# Minibinder design against a response regulator receiver domain

The binder covers an exposed strand of the target, the proline- and tyrosine-bearing loops around it, and a neighbouring patch of tyrosines and aspartates. The target is a response regulator receiver domain protein from Pseudomonadota.

Target sequence: MPLTILIVEDSEAKLSSIQALLEREITDVSIRTACSVRSAIDDLLEFTPDVIIADMSLPTYDIEVGERGGTPRPFGGIEVFETLERDDVVIPVIVVTSYPLITDGHESLGLKELSKRLASDFPETFEGTVYFDSAYSDWETEISQLMNKVRKKFHGT

Starting minibinder, 86 residues: SKYEELKEELKELFDEAENDPDYTDEEFAERLREILEKYLDDDLVEELIEMVEKFLSRDNKEVNFSFMYEDEDGNGHADFRVRLKN

Co-folded model of the target and the binder:
Amino acid sequence: MPLTILIVEDSEAKLSSIQALLEREITDVSIRTACSVRSAIDDLLEFTPDVIIADMSLPTYDIEVGERGGTPRPFGGIEVFETLERDDVVIPVIVVTSYPLITDGHESLGLKELSKRLASDFPETFEGTVYFDSAYSDWETEISQLMNKVRKKFHGT
Amino acid sequence: SKYEELKEELKELFDEAENDPDYTDEEFAERLREILEKYLDDDLVEELIEMVEKFLSRDNKEVNFSFMYEDEDGNGHADFRVRLKN
Repeated sequence: MPLTILIVEDSEAKLSSIQALLEREITDVSIRTACSVRSAIDDLLEFTPDVIIADMSLPTYDIEVGERGGTPRPFGGIEVFETLERDDVVIPVIVVTSYPLITDGHESLGLKELSKRLASDFPETFEGTVYFDSAYSDWETEISQLMNKVRKKFHGT
Repeated sequence: SKYEELKEELKELFDEAENDPDYTDEEFAERLREILEKYLDDDLVEELIEMVEKFLSRDNKEVNFSFMYEDEDGNGHADFRVRLKN
């Protein structure tokens, strides 16, 4: 049975990079994608992935069905975690963000505090935060390490 | 908004560094710290400077700095990139 992954990401280039990494490193993988919070939640109603890889800053809706370019909300990805919690669904979530600084007018969060809050608020689902920078490959190693951790949990269970 | 002001100050810094082949790593990091300190608390400024210093320690010295913001007028983002040539 293939490992199933949902990637929630509005940037086509970032999505393509993450997908290429996963397909290169995992022999039997099935990847589904969503470019907004709403489309991700709709996909989760029909399919239960083994792991979610999600951006933090996401638009609420697609522009058109499957069409990218919606206006991201700084913490739109929180709704993915909240939906899982509300529905009592435990799926590991890895956050991948290009923004080392995210602010919503009330507070400013760096990667350390974002990770600390996600771990505190969603301890059963949050697996880690990865900083994506297209000029460097550090994010590849970090995603691979988190994926190995998640896959060990499935084998040990 | 203060984040539009931050965006404008960062643009000025990144443009200056792009146009000056003698711009040093230390000058860039010091100027960036001075800008960020106007808008962010000390712990966050230190975290962001540490990230930038990591980029400056690499052979190509490409610095990316991006942020996502929302204020009373809506949301936006800023994405800055420069390669120091010193």

All structures and binding effects here are predicted by computation, not measured in a laboratory.

In the starting design, binder strand 1 pairs with the backbone of target L101, T103 and G105. Binder helix 3 runs from target S108–K112 across P100 to Y131 and D138, and the following loop meets target Y136. Each design is made from, and compared with, the template: the best design so far, initially the starting sequence.

## 1. L44Y/M68V

The L44Y/M68V variant's predicted binding falls far below the template's. In the template, binder L44 rests against target S108 and L109, while binder M68 sits among target S57, P72, P74, Y99 and I102. The variant cannot be placed reliably on the target, so its contacts are unknown and neither mutation can be singled out.

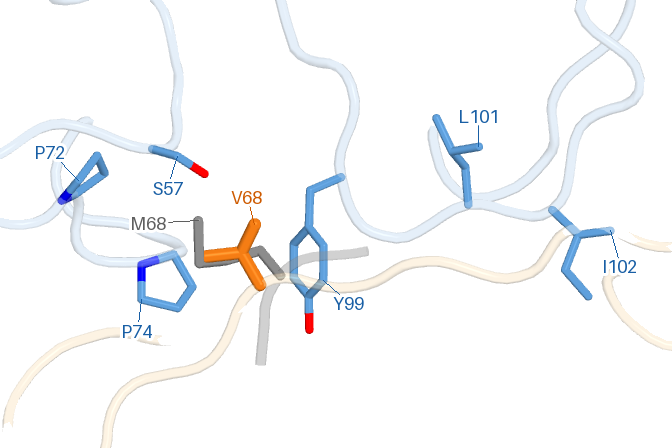
M68V beside target S57, P72, P74, Y99 and I102, with the old side chain gray, the new one orange and target residues blue. These views use one predicted model apiece and draw its polar contacts as dashes; the description keeps to bonds found in a majority of the models.

## 2. E50K/N64D

Built from the template, E50K/N64D is predicted to be much the weaker binder. Binder N64, on strand 1, hydrogen-bonds to target D133. D64 puts a negative charge beside that aspartate, and repulsion is a likely cost, even though binder R58 gains a salt bridge to D133. On helix 3, E50 only grazes target K112, and K50 makes no lasting contact.

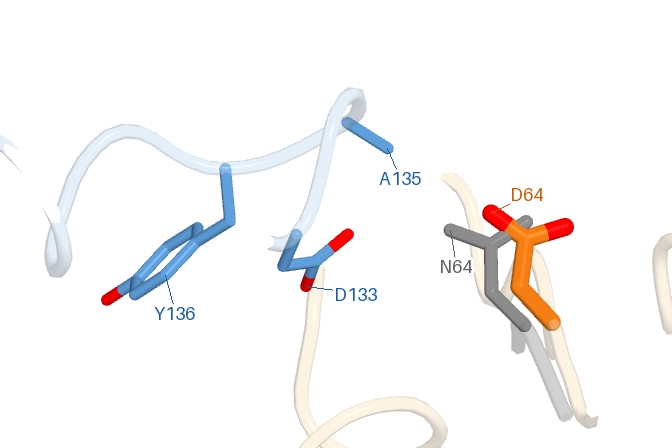
N64D with target D133, A135 and Y136.

## 3. L48H/D79N

L48H/D79N leaves the binder far weaker in the prediction. On helix 3, H48 keeps the leucine's contacts with target P100 and L101 and adds a hydrogen bond to the P100 backbone. That bond may not repay the cost of burying a polar ring against nonpolar residues. On strand 2, D79N removes only a marginal contact with target Y99.

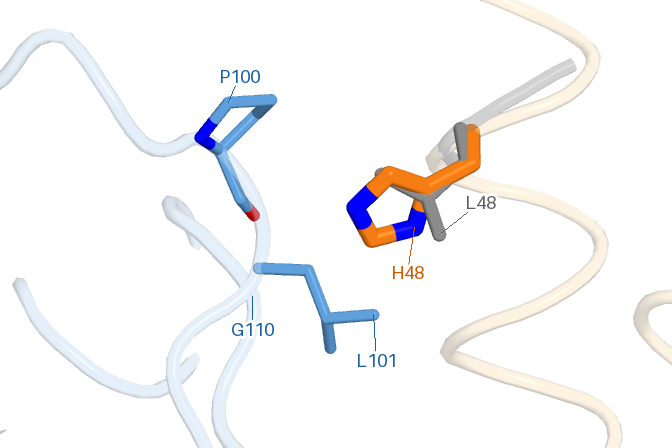
L48H with target P100, L101 and G110.

## 4. M68N/Y69F

M68N/Y69F versus the template: a large predicted advantage to the template. Binder M68 occupies the largely nonpolar site around target P74, Y99 and I102, while Y69 just brushes target P74 and T103. No dependable bound structure emerges for the variant. A polar asparagine plausibly suits that site poorly, although Y69F may contribute.

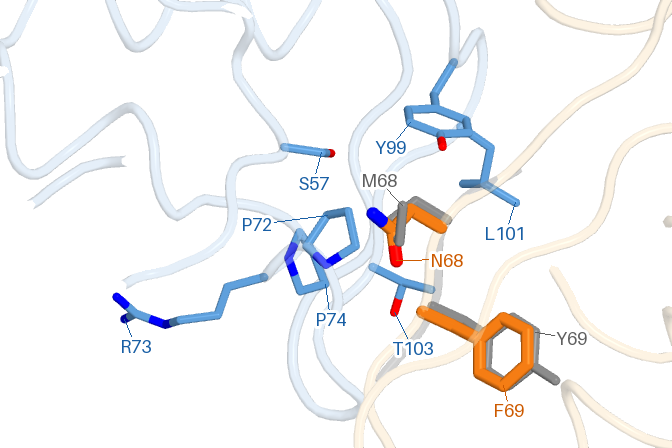
M68N/Y69F with target P72, P74, Y99, L101 and T103.

## 5. L44V/E62D

The L44V/E62D variant is expected to bind the target much worse. Binder L44 lies against target S108 and L109, whereas the shorter V44 scarcely reaches L101, S108 and G110. Valine is also less favorable in a helix. On strand 1, D62 preserves the backbone hydrogen bond to target Y136, so position 44 offers the more visible explanation.

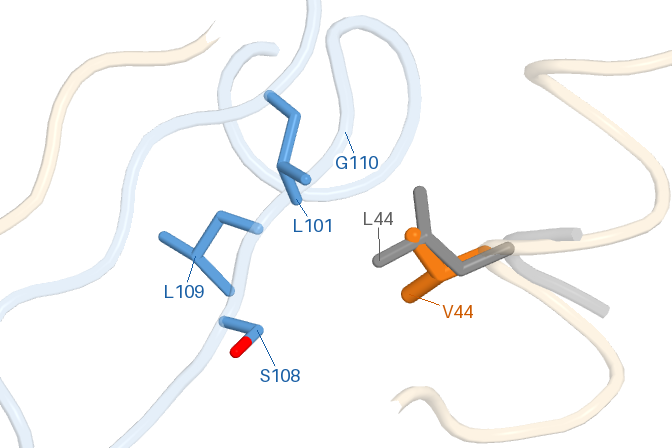
L44V with target L101, S108, L109 and G110.

## 6. L44D/S66D

In modelled binding, L44D/S66D underperforms the template by a wide margin. The mutations place carboxylates where binder L44 meets target S108 and L109 and where binder S66, on strand 1, meets target Y99. Stripping water from these charges could be costly, but the variant's placement is too uncertain to show its contacts.

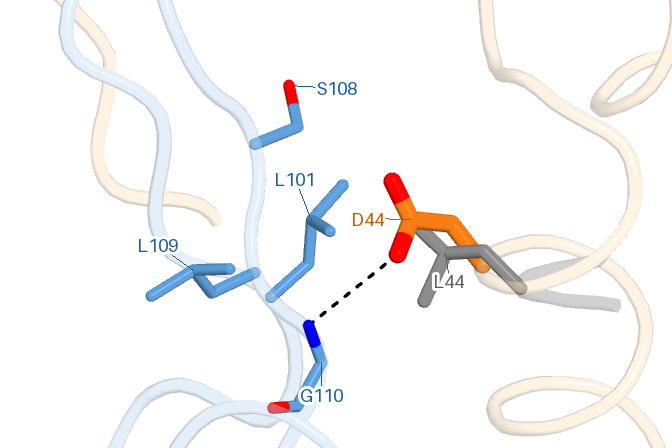
L44D with target L101, S108, L109 and G110.

## 7. L40I/E70D

The L40I/E70D variant is computed to be by far the weaker binder. Binder loop residue L40 packs against target L101, which I40 hardly reaches. On strand 1, D70 retains backbone pairing with target T103 and G105 and contact with P74, but no longer leans on D104. Binder M68 also loses target P72 and I102. Looser packing across several sites may explain the drop.

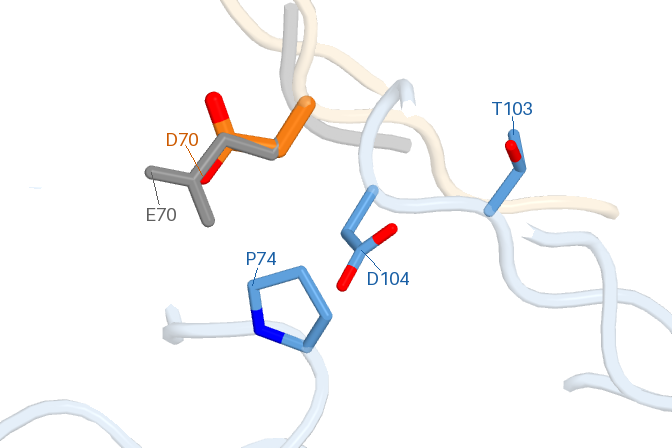
E70D with target P74, T103 and D104.

## 8. E47L/H77V

E47L/H77V leaves a much weaker predicted binder. Binder E47, on helix 3, hydrogen-bonds to the backbone of target helix residues L111 and K112, which a leucine side chain cannot do. Binder H77, on strand 2, rests on target Y99. The variant has no trustworthy bound arrangement, so loss of these interactions is only an inferred cause.

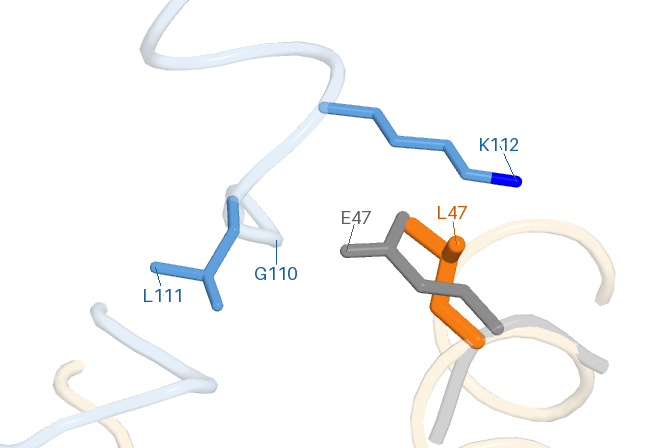
E47L, with the variant laid onto the template's pose, beside target G110, L111 and K112.

## 9. N60E/K61F

N60E/K61F against the template: the predicted advantage goes to the template. In the loop after helix 3, binder N60 hydrogen-bonds to target Y136, while E60 merely skims it. K61's faint contact with Y136 disappears with F61. The missing hydrogen bond may matter, as may lost packing of binder L44 on target L109 and binder M68 on target P72.

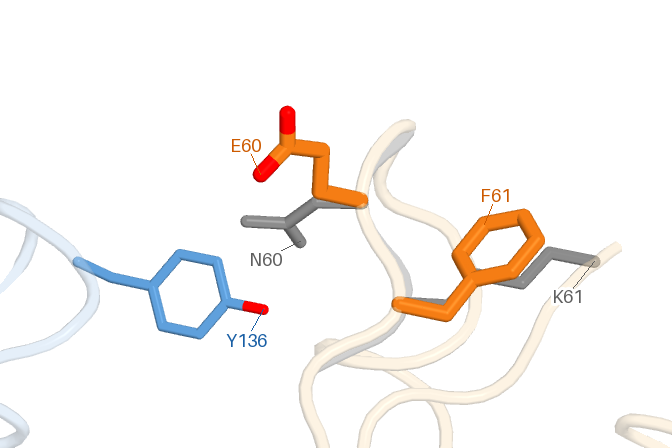
N60E/K61F with target Y136.

## 10. Y69D/E70H

The Y69D/E70H variant is expected to bind worse. Binder H70 still touches target P74 but loses D104 and the backbone hydrogen bonds to T103 and G105. Binder L48 loses target L101, and binder N75 its bond to the target P72 backbone. New packing of binder D69 and F67 on target T103, and of F65 on target P100 and L101, apparently does not offset the frayed strand pairing.

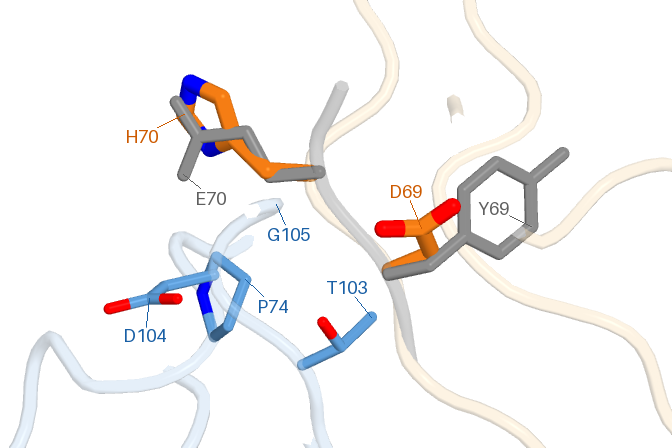
Y69D/E70H with target P74, T103, D104 and G105.

## 11. L48M/M51Y

The predicted binding of L48M/M51Y trails the template's. On helix 3, Y51 keeps the methionine's contacts with target P100 and Y131 and adds a hydrogen bond to Y131, while M48 retains P100 but not L101. Binder S66 gains a bond to the target S98 backbone. However, binder K54 loses its salt bridge to target D138, and binder L44 and N64 lose packing, suggesting that the bulkier ring shifts the helix.

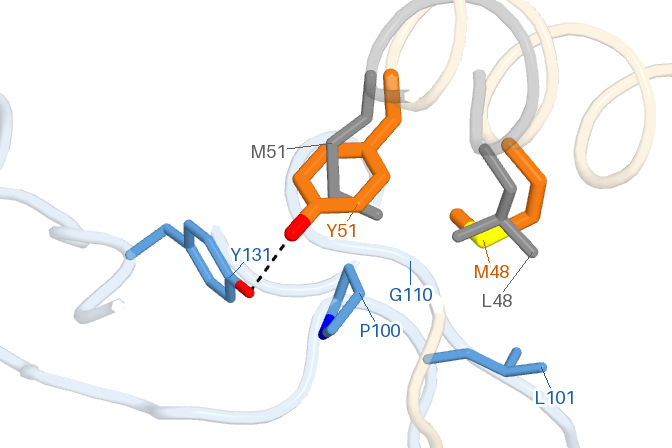
L48M/M51Y with target P100, L101, G110 and Y131.

## 12. L44R/E62P

Made from the template, L44R/E62P is modelled as much the weaker binder. Binder R44 trades the leucine's packing on target S108 and L109 for a hydrogen bond to the S108 backbone. P62 keeps the backbone bond to target Y136 and adds contact with A135. Nearby, binder K61 gains contacts with both residues, but N60 loses its bond to Y136. Either the lost packing or the rearranged loop could be responsible.

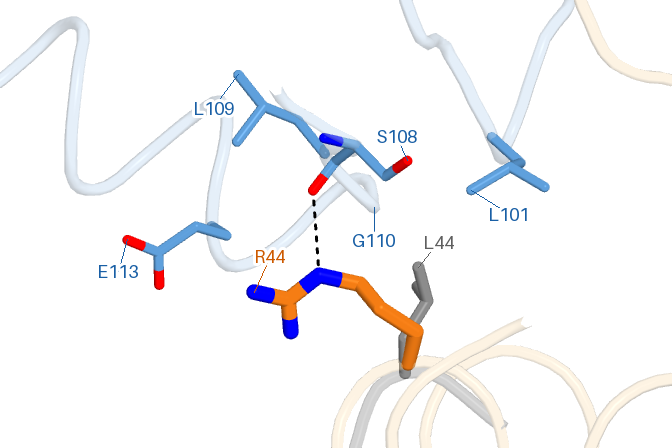
L44R with target L101, S108, L109, G110 and E113.

## 13. M68Y/E70K

M68Y/E70K makes predicted binding far weaker. In the template, these binder positions pair with the backbone of target L101, T103 and G105, and both touch target P74. A rigid tyrosine may overfill the space that methionine occupies, but without a reliable model of the complex, that cannot be separated from the charge reversal at position 70.

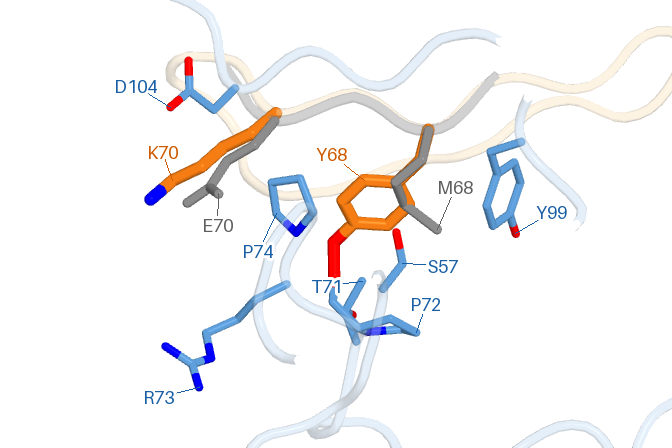
M68Y/E70K with target S57, P72, P74, Y99 and D104.

## 14. F55K/F67M

F55K/F67M versus the template: predicted advantage to the variant. On helix 3, binder F55 lies against target Y131 and Y136. K55 still rests on Y136, hydrogen-bonds to Y131 and forms a salt bridge with target D133. Lysine seems to suit this mixed patch, offering a hydrocarbon stem to the ring and a positive tip to the acid.

On strand 1, M67 contacts target L101 as F67 does. Binder E62 gains contact with target A135, and binder L48 loses L101. Neither mutation is tested alone, and both enter the new template.

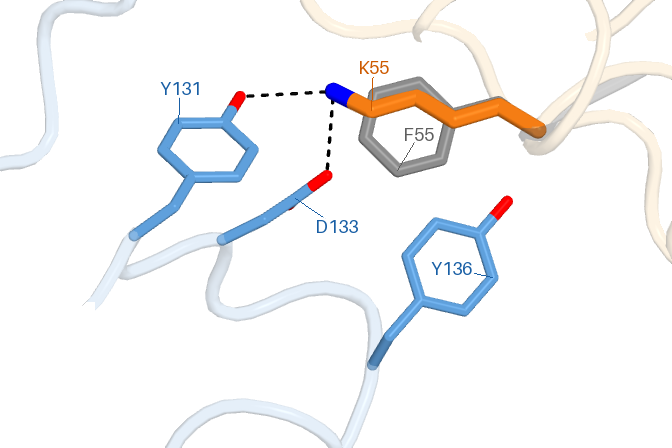
F55K with target Y131, D133 and Y136.

## 15. K7A/E70S

The K7A/E70S variant is expected to bind better than the new template. Binder S70 keeps the contacts with target P74, T103 and D104 and restores the backbone bond to G105, which this template lacks. Binder F65 also gains contact with target P100. A small, neutral side chain may let the strand settle beside the acidic D104. Position 7, on helix 1, has no persistent target contact as either residue, so contacts cannot explain any part it plays. Both mutations are carried forward.

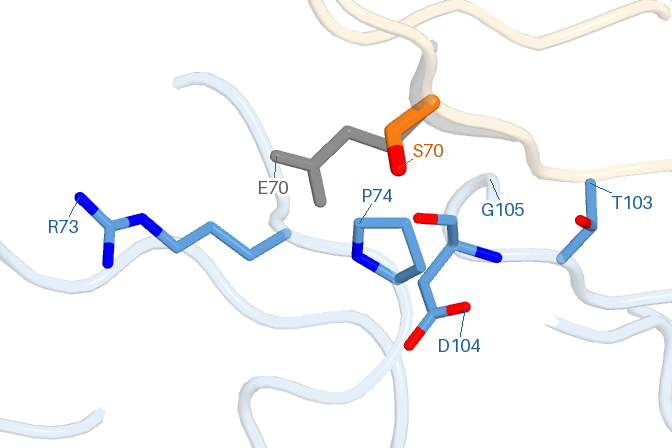
E70S with target R73, P74, T103, D104 and G105.

## 16. E62I/M68V

In predicted binding, E62I/M68V outperforms the template, and both mutations are kept. Binder I62 retains the packing on target A135 and the backbone bond to Y136. V68 touches the same target residues as methionine and still pairs with L101 and T103. Binder S70 loses its packing on target D104, so the contacts do not explain the gain.

Both new residues are β-branched and may steady strand 1. M68V also appears in design 1, which suggests that L44Y causes the loss there, although the templates differ.

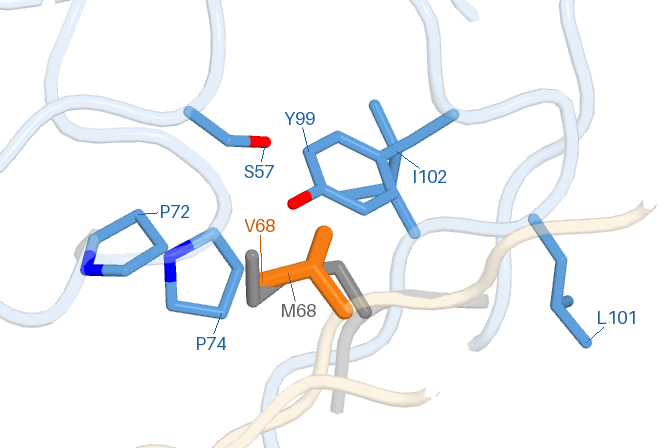
M68V with target S57, P72, P74, Y99, L101 and I102.

## The best design

Design 16 is the best overall. It carries K7A/F55K/E62I/F67M/M68V/E70S and is predicted to bind far better than the starting design, with a confidently modelled interface.

Final sequence: SKYEELAEELKELFDEAENDPDYTDEEFAERLREILEKYLDDDLVEELIEMVEKKLSRDNKIVNFSMVYSDEDGNGHADFRVRLKN

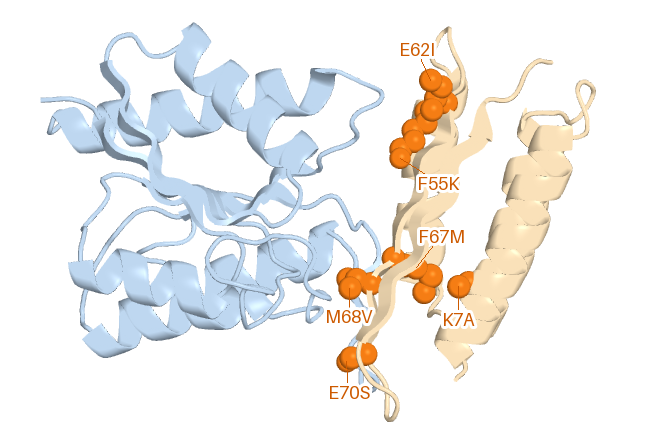
The final complex, with the target pale blue, the binder pale orange and side chains that differ from the start as orange spheres.

## What the target wants from a binder

Because the mutations come in pairs, preferences at single positions are inferences.

Along strand 1, the predictions favor intact backbone pairing from binder positions 68 and 70 to target L101, T103 and G105. They favor a moderately sized nonpolar residue at 68 (valine or methionine), a small neutral serine at 70 and a strand-forming isoleucine at 62. Methionine or phenylalanine at 67 covers target L101.

Along helix 3, they favor leucine at 44 against target S108 and L109, glutamate at 47 for the backbone of target L111 and K112, and nonpolar L48 and M51 over target P100. The target patch of Y131, D133, Y136 and D138 is best met by positive charges and neutral amides: binder K54, K55, R58, N60 and N64.

The predictions disfavor designs with acids at binder positions 60, 64 or 66, asparagine or tyrosine at 68, or tyrosine, valine, aspartate or arginine at 44. An added hydrogen bond is not enough in itself: H48, Y51 and R44 each make one, and each belongs to a design with weaker predicted binding.